# Nanobody mutations against L-2,4-diaminobutyric acid acetyltransferase

The target is L-2,4-diaminobutyric acid acetyltransferase from *Wolinella succinogenes*.

Target sequence: MFRPPSIKDAKKIWELIGRCKPLDINSPYCYALIGRDFFDSSIVYEEEGRIKGVVIGYLRPRAPERLFVWQVAIEAKSRGKGIAKRAIEAILKNLERKGHCIQAIEATYTPSNLASKALFHALGREWKVVWIEENFLEGALLSAQEAHEEEWLITLPFSSEALGVQGANHANL

Starting nanobody, numbered sequentially along the chain: QVQLVESGGGLVQVGGSLRLSCVVSGSIRRASIMGWYRQAPGKRREMVADILFFGSADYAGSVKGRFTISRDNAKKTSYLQMNNVKPEDTGVYYCRLIDRGDYWGQGTQVTVSS

A model of the two together, with the target as the first chain:
Amino acid sequence: MFRPPSIKDAKKIWELIGRCKPLDINSPYCYALIGRDFFDSSIVYEEEGRIKGVVIGYLRPRAPERLFVWQVAIEAKSRGKGIAKRAIEAILKNLERKGHCIQAIEATYTPSNLASKALFHALGREWKVVWIEENFLEGALLSAQEAHEEEWLITLPFSSEALGVQGANHANL
Amino acid sequence: QVQLVESGGGLVQVGGSLRLSCVVSGSIRRASIMGWYRQAPGKRREMVADILFFGSADYAGSVKGRFTISRDNAKKTSYLQMNNVKPEDTGVYYCRLIDRGDYWGQGTQVTVSS
């Protein structure tokens, strides 16, 4: 069952993400703010009163037609069932119902996060979109107490016009 | 101008099957939602099912497991496969498109007879 997060979900989300290595974990306070302010662009997967998955995202303030998918966490026993894909699609449906006109999703991943890379590549194939990957952030910019890997940005546009990437004969690059 | 045309309504026996179609004229974005709603006599219009361009579908609890929504994006058409129909499924079925606006068809009658 998919539903928007709320403030009351903060600890459960924090616990789920803490079990989903190698995701960076944020404070429970961060997840409370997500439930308060970004519930329309985020979603939880719940079974029998337990949160088994979460997708945290936001509409970019300077490009609100773009959904940035920030964190995707699916508990290990629930993986391989298409839950993350269905969660992202449920967010898109919710945003469209509320009058948003979403034209692309964006996400970042570190090179070691093979599951995240595979997810967005699978979305691009299933959605039949031509995606773009590029270096986004150097690891040094993100390193604080621990070294942080570089971040790659993937963009899945819903049409070539959304990115201005191609002419008519370019549909599957 | 976007127009929605439903077809496939009619009389069906309890436990039978019926397939509704809705064709959209005009362009559709790849984040669009197509759906089916119904209105029984004396009741409010209610959601039956909807489906995102990319294939994710949702169902009302009363039809889950009996009805299936699908869409053919090349034909700009949604389908509602109604199986194992019940008397409470009787009503006018409306196609809906959410795509930079909210568009409705004129409706098609479905009558479930015993």

All structures and binding effects here are computed, and experiments might show otherwise.

## Binder loops along the target helix

The first variant, L to G at position 52 with R to G at position 100, appears inconsequential for predicted binding and is not kept. Binder L52 lies against target E89 and K93, and binder R100 against target C101; the glycines give up nearly all of this contact. The pose shifts, costing binder R29 and R30 some polar links, while binder S32, F54 and S56 find new packing that may compensate.

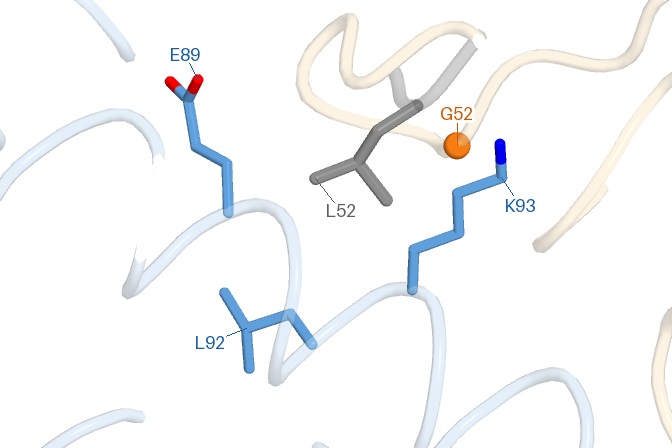
L to G at position 52 beside target E89, L92 and K93, with the old side chain gray, the new one orange and target residues blue. Dashes in these pictures mark polar contacts in a single prediction; the text counts only contacts that most of the models share.

Following I to L at position 33 and D to E at position 58, the nanobody is predicted to bind far less tightly. In the starting design, binder I33 rests against target K93 and E96, and binder D58 forms salt bridges with target K93 and R97. The variant cannot be placed reliably. Both mutations preserve chemical character, so side-chain shape or reach may matter here.

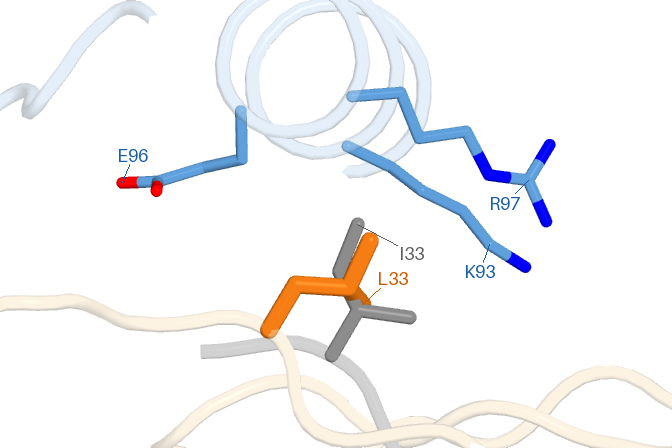
I to L at position 33, with target K93, E96 and R97.

For S to H at position 56 with I to R at position 98, the computed verdict is a loss. Binder S56 sits against target E89 and hydrogen-bonds to target K93 through its backbone, while binder I98 contacts target R97. The new pose is uncertain, but histidine could crowd the helix, and arginine could be repelled by R97.

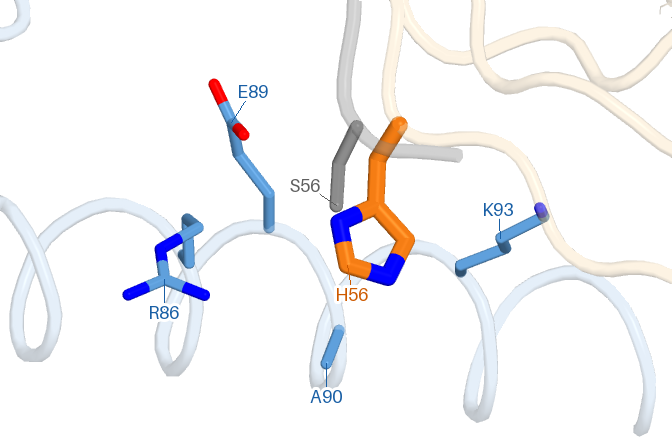
S to H at position 56, with target E89, A90 and K93.

## CDR1 and the neighboring surface

R to F at position 29 with A to V at position 31 appears detrimental to predicted binding. Binder R29 forms a salt bridge with target E96, contacts target C101 and hydrogen-bonds to the target backbone at I102. Binder A31 lies against target E96 and F158. No dependable pose emerges, plausibly because phenylalanine can supply neither of arginine's polar interactions.

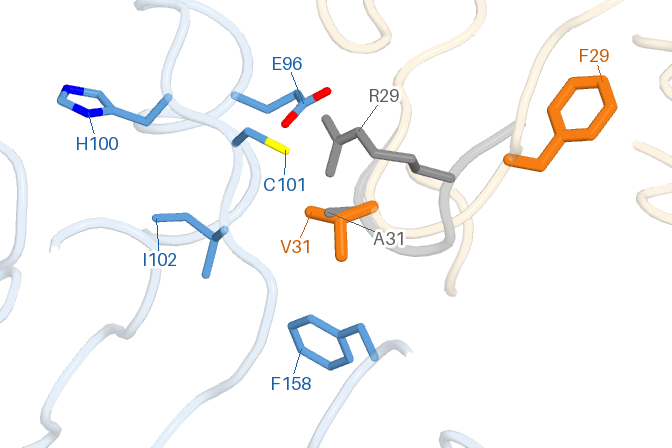
R to F at position 29 and A to V at position 31, with target E96, C101, I102 and F158.

After L to G at position 52 and F to Y at position 54, binding is expected to be much weaker. Binder F54 normally meets a hydrophobic patch of target L92, W127 and F158, but this variant has no trustworthy placement. Because G52 is tolerated in the first variant, suspicion falls on tyrosine, whose hydroxyl may suit the patch poorly.

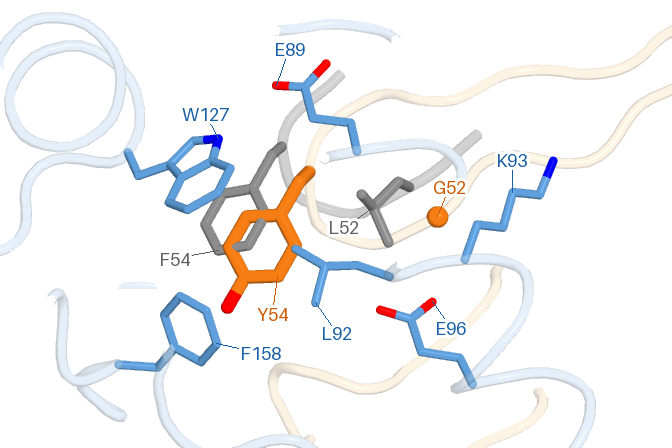
F to Y at position 54 and L to G at position 52, with target E89, L92, K93, W127 and F158.

I to T at position 33 with G to E at position 55 comes out as a large predicted loss. Threonine offers less nonpolar surface than binder I33 presents to target K93 and E96. Binder G55 has no lasting target contact, although glycine may help CDR2 turn. The pose is unresolved, and either mutation could be responsible.

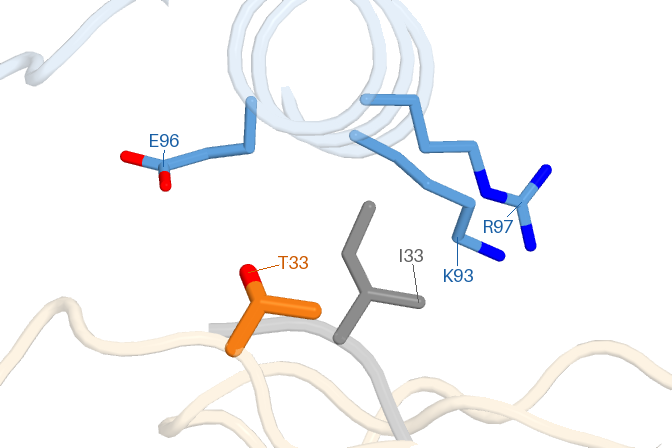
I to T at position 33, with target K93, E96 and R97.

A to L at position 31 with R to G at position 100 appears beneficial to predicted binding, and this variant becomes the best design so far. Binder L31 keeps alanine's contacts with target E96 and F158 and also reaches target L92 and I102, while binder G100 only grazes target C101. Fuller hydrophobic packing is a plausible explanation, although the mutations are not tested separately.

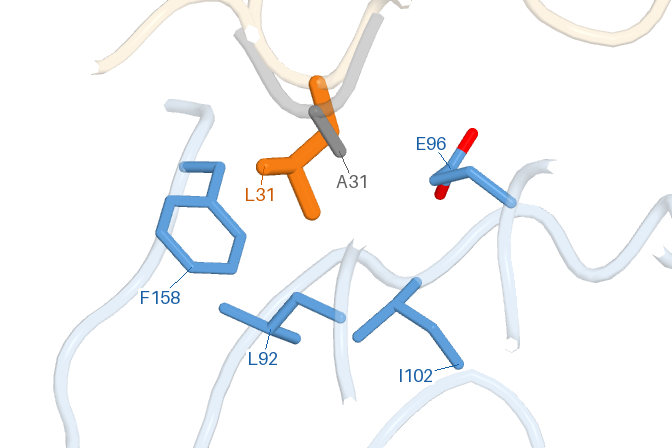
A to L at position 31, with target L92, E96, I102 and F158.

Following R to F at position 29 and D to E at position 50, modelled binding falls far below that of the best design so far. Binder R29 again loses the group that engages target E96 and I102. Binder D50 forms salt bridges with target K93 and R97, which the longer glutamate might meet at a poorer angle. Without a reliable pose, both explanations remain tentative.

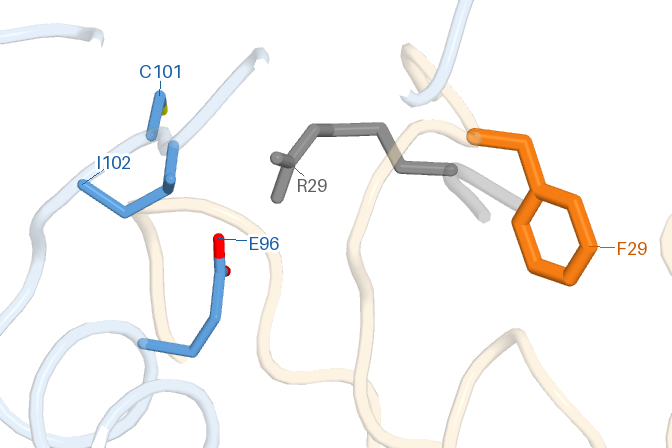
R to F at position 29, with target E96, C101 and I102.

## CDR2 and its surroundings

For L to G at position 52 with S to N at position 56, the computed verdict is a gain, and both mutations are carried forward. Binder G52 surrenders most of leucine's contact with target E89 and K93. Binder N56 retains the backbone hydrogen bond to K93 and adds a bond to the backbone of E89, which binder F54 now also touches. Removing leucine may let the loop settle where the asparagine amide can reach the helix.

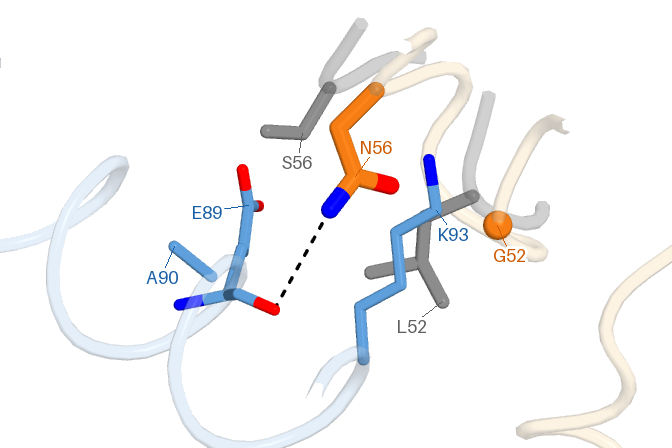
S to N at position 56 and L to G at position 52, with target E89, A90 and K93.

R to Y at position 29 with A to I at position 57 appears strongly detrimental to predicted binding. Tyrosine can donate a hydrogen bond but cannot replace the salt bridge from binder R29 to target E96. Binder A57 only brushes target K93, so its contacts say little about isoleucine's effect. The variant's own pose is uncertain.

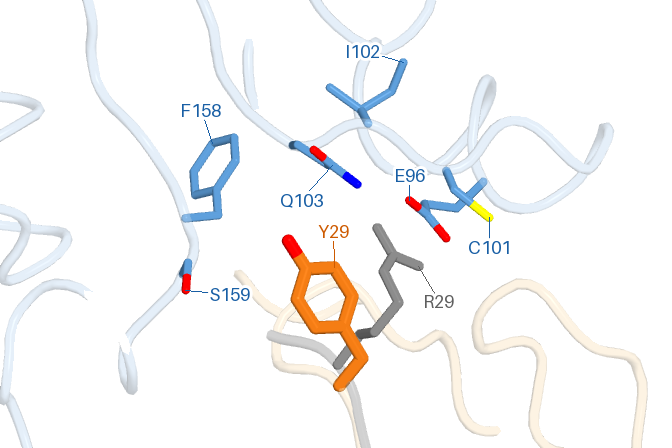
R to Y at position 29, with the variant laid onto the earlier design's pose near target E96, C101 and I102.

Following F to L at position 54 and D to S at position 99, the nanobody is expected to bind about as tightly as the best design so far, which stays unchanged. Binder L54 keeps phenylalanine's contacts with target E89 and W127 but misses target F158. Binder S99 lightly touches target E96, whereas aspartate makes no consistent contact. Binder I98 gains packing against target E96 and R97, and binder L31 loses E96. These changes may cancel.

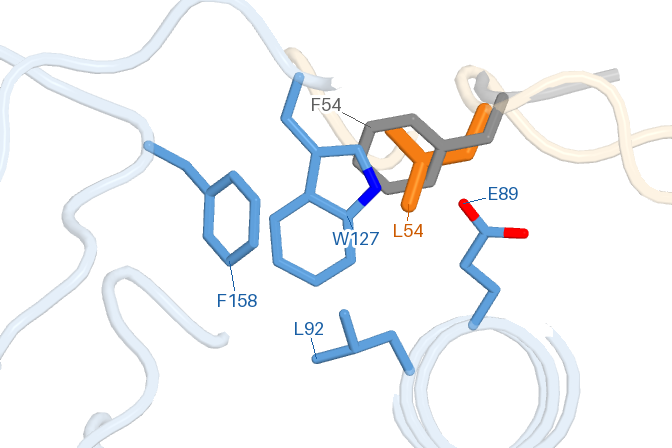
F to L at position 54, with target E89, L92, W127 and F158.

I to D at position 51 with A to T at position 57 registers as a large predicted loss. Binder position 51 only skims target K93 before and after, and position 57 loses its faint contact with that residue. The pose shifts, and binder R30 leaves target F158. These contacts hardly explain the size of the loss. Position 51 usually faces a nanobody's core, where a charge could disturb CDR2.

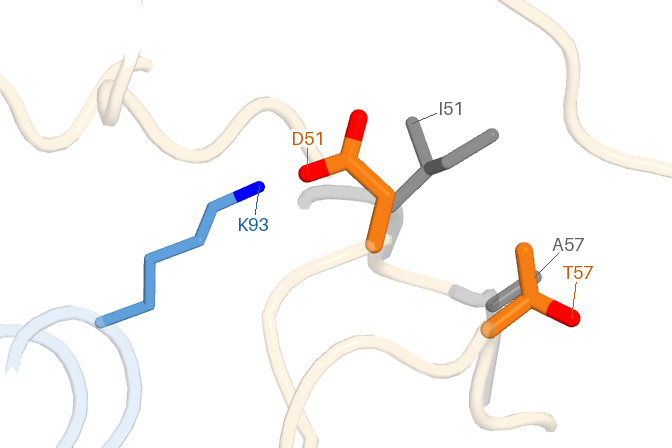
I to D at position 51 and A to T at position 57 near target K93, with the old binder laid onto the new pose.

A to T at position 57 with D to S at position 99 appears beneficial to predicted binding and gives a new best design so far. Binder T57, like alanine, just touches target K93, and binder S99 comes lightly against target E96. Binder I98 again gains target E96 and R97, and binder R29 adds packing against E96 as binder L31 loses it. Removing a negative charge near E96 may let CDR3 approach, though neither mutation is isolated. The tolerance of T57 here points to D51 as the previous variant's problem.

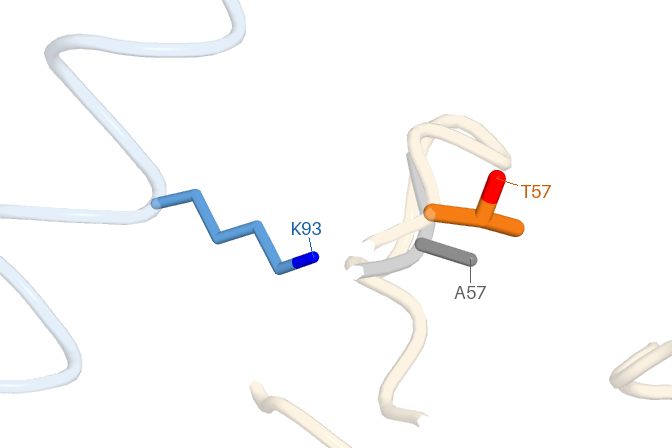
A to T at position 57, with target K93.

## The surface around target K93 and R97

Following I to D at position 33 and D to Q at position 58, binding is predicted to be far weaker. Binder I33 now lies across target K93, E96 and R97, and aspartate would replace that nonpolar surface with a charge near E96. Glutamine lacks the charge behind binder D58's salt bridges to K93 and R97. No convincing pose is available to distinguish these effects.

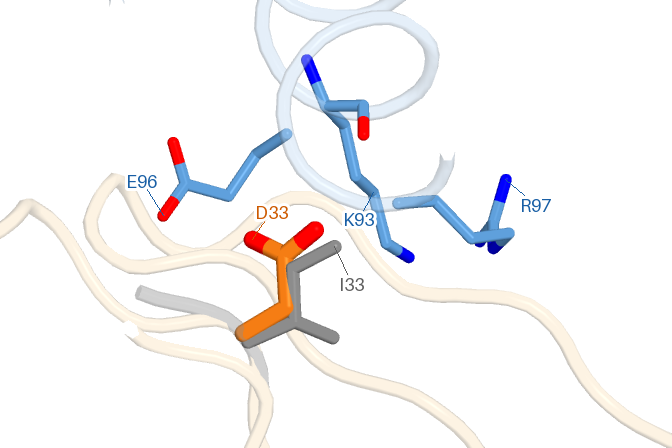
I to D at position 33, with the variant laid onto the earlier design's pose near target K93, E96 and R97.

For I to L at position 33 with N to S at position 56, the computed verdict is a large loss. Binder L33 keeps target K93 and R97 but misses target E96. Binder S56 rests against K93 without asparagine's hydrogen bonds to K93 and target E89. Binder R29 and I98 also lose packing against E96, although binder L31 regains it. Both the altered branching and the missing bonds may contribute.

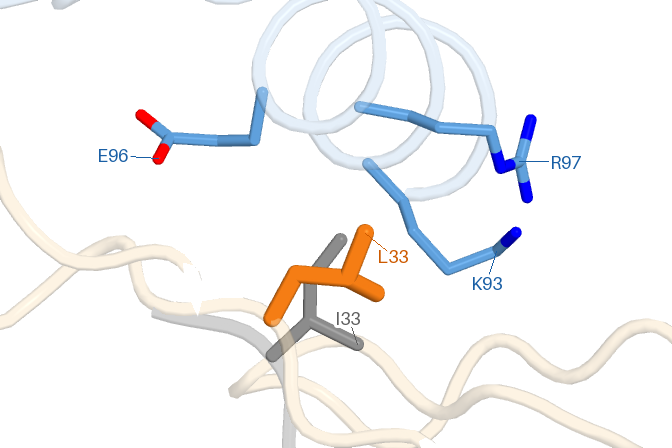
I to L at position 33, with target K93, E96 and R97.

## What the target favors

The best design overall carries A to L at position 31, L to G at 52, S to N at 56, A to T at 57, D to S at 99 and R to G at 100. It is predicted to bind far better than the starting nanobody, with moderate confidence in the modelled interface.

Final sequence: QVQLVESGGGLVQVGGSLRLSCVVSGSIRRLSIMGWYRQAPGKRREMVADIGFFGNTDYAGSVKGRFTISRDNAKKTSYLQMNNVKPEDTGVYYCRLISGGDYWGQGTQVTVSS

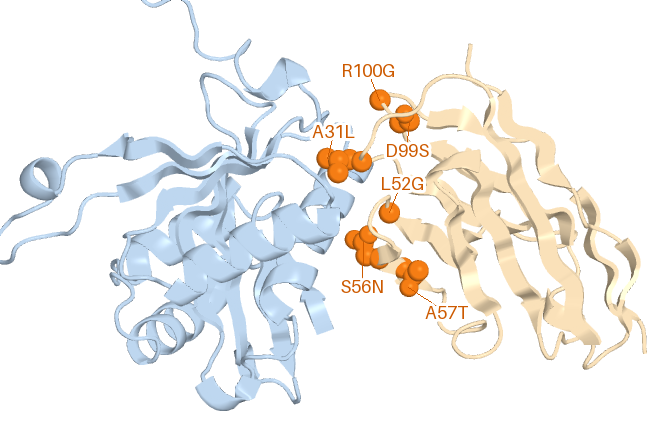
The final complex, with the target pale blue, the binder pale orange and side chains that differ from the start as orange spheres.

The predictions favor complementary charges along the target helix: binder aspartates at 50 and 58 for target K93 and R97, and arginine at 29 for target E96. Binder isoleucines at 33 and 98 cover these long side chains, and asparagine at 56, alongside glycine at 52, bonds to the target backbone at E89.

At the hydrophobic patch, they favor binder leucine at 31 against target I102 and F158, and phenylalanine at 54 against target W127 and F158, with leucine apparently tolerated there. Binder R30 borders the patch, bonding to the target backbone at W127.

The predictions disfavor variants with aromatics at binder position 29, aspartate at 51, tyrosine at 54, or any tested replacement of I33, D50 or D58, even a conservative one. Since every mutation comes paired with another, these preferences for individual positions remain inferences.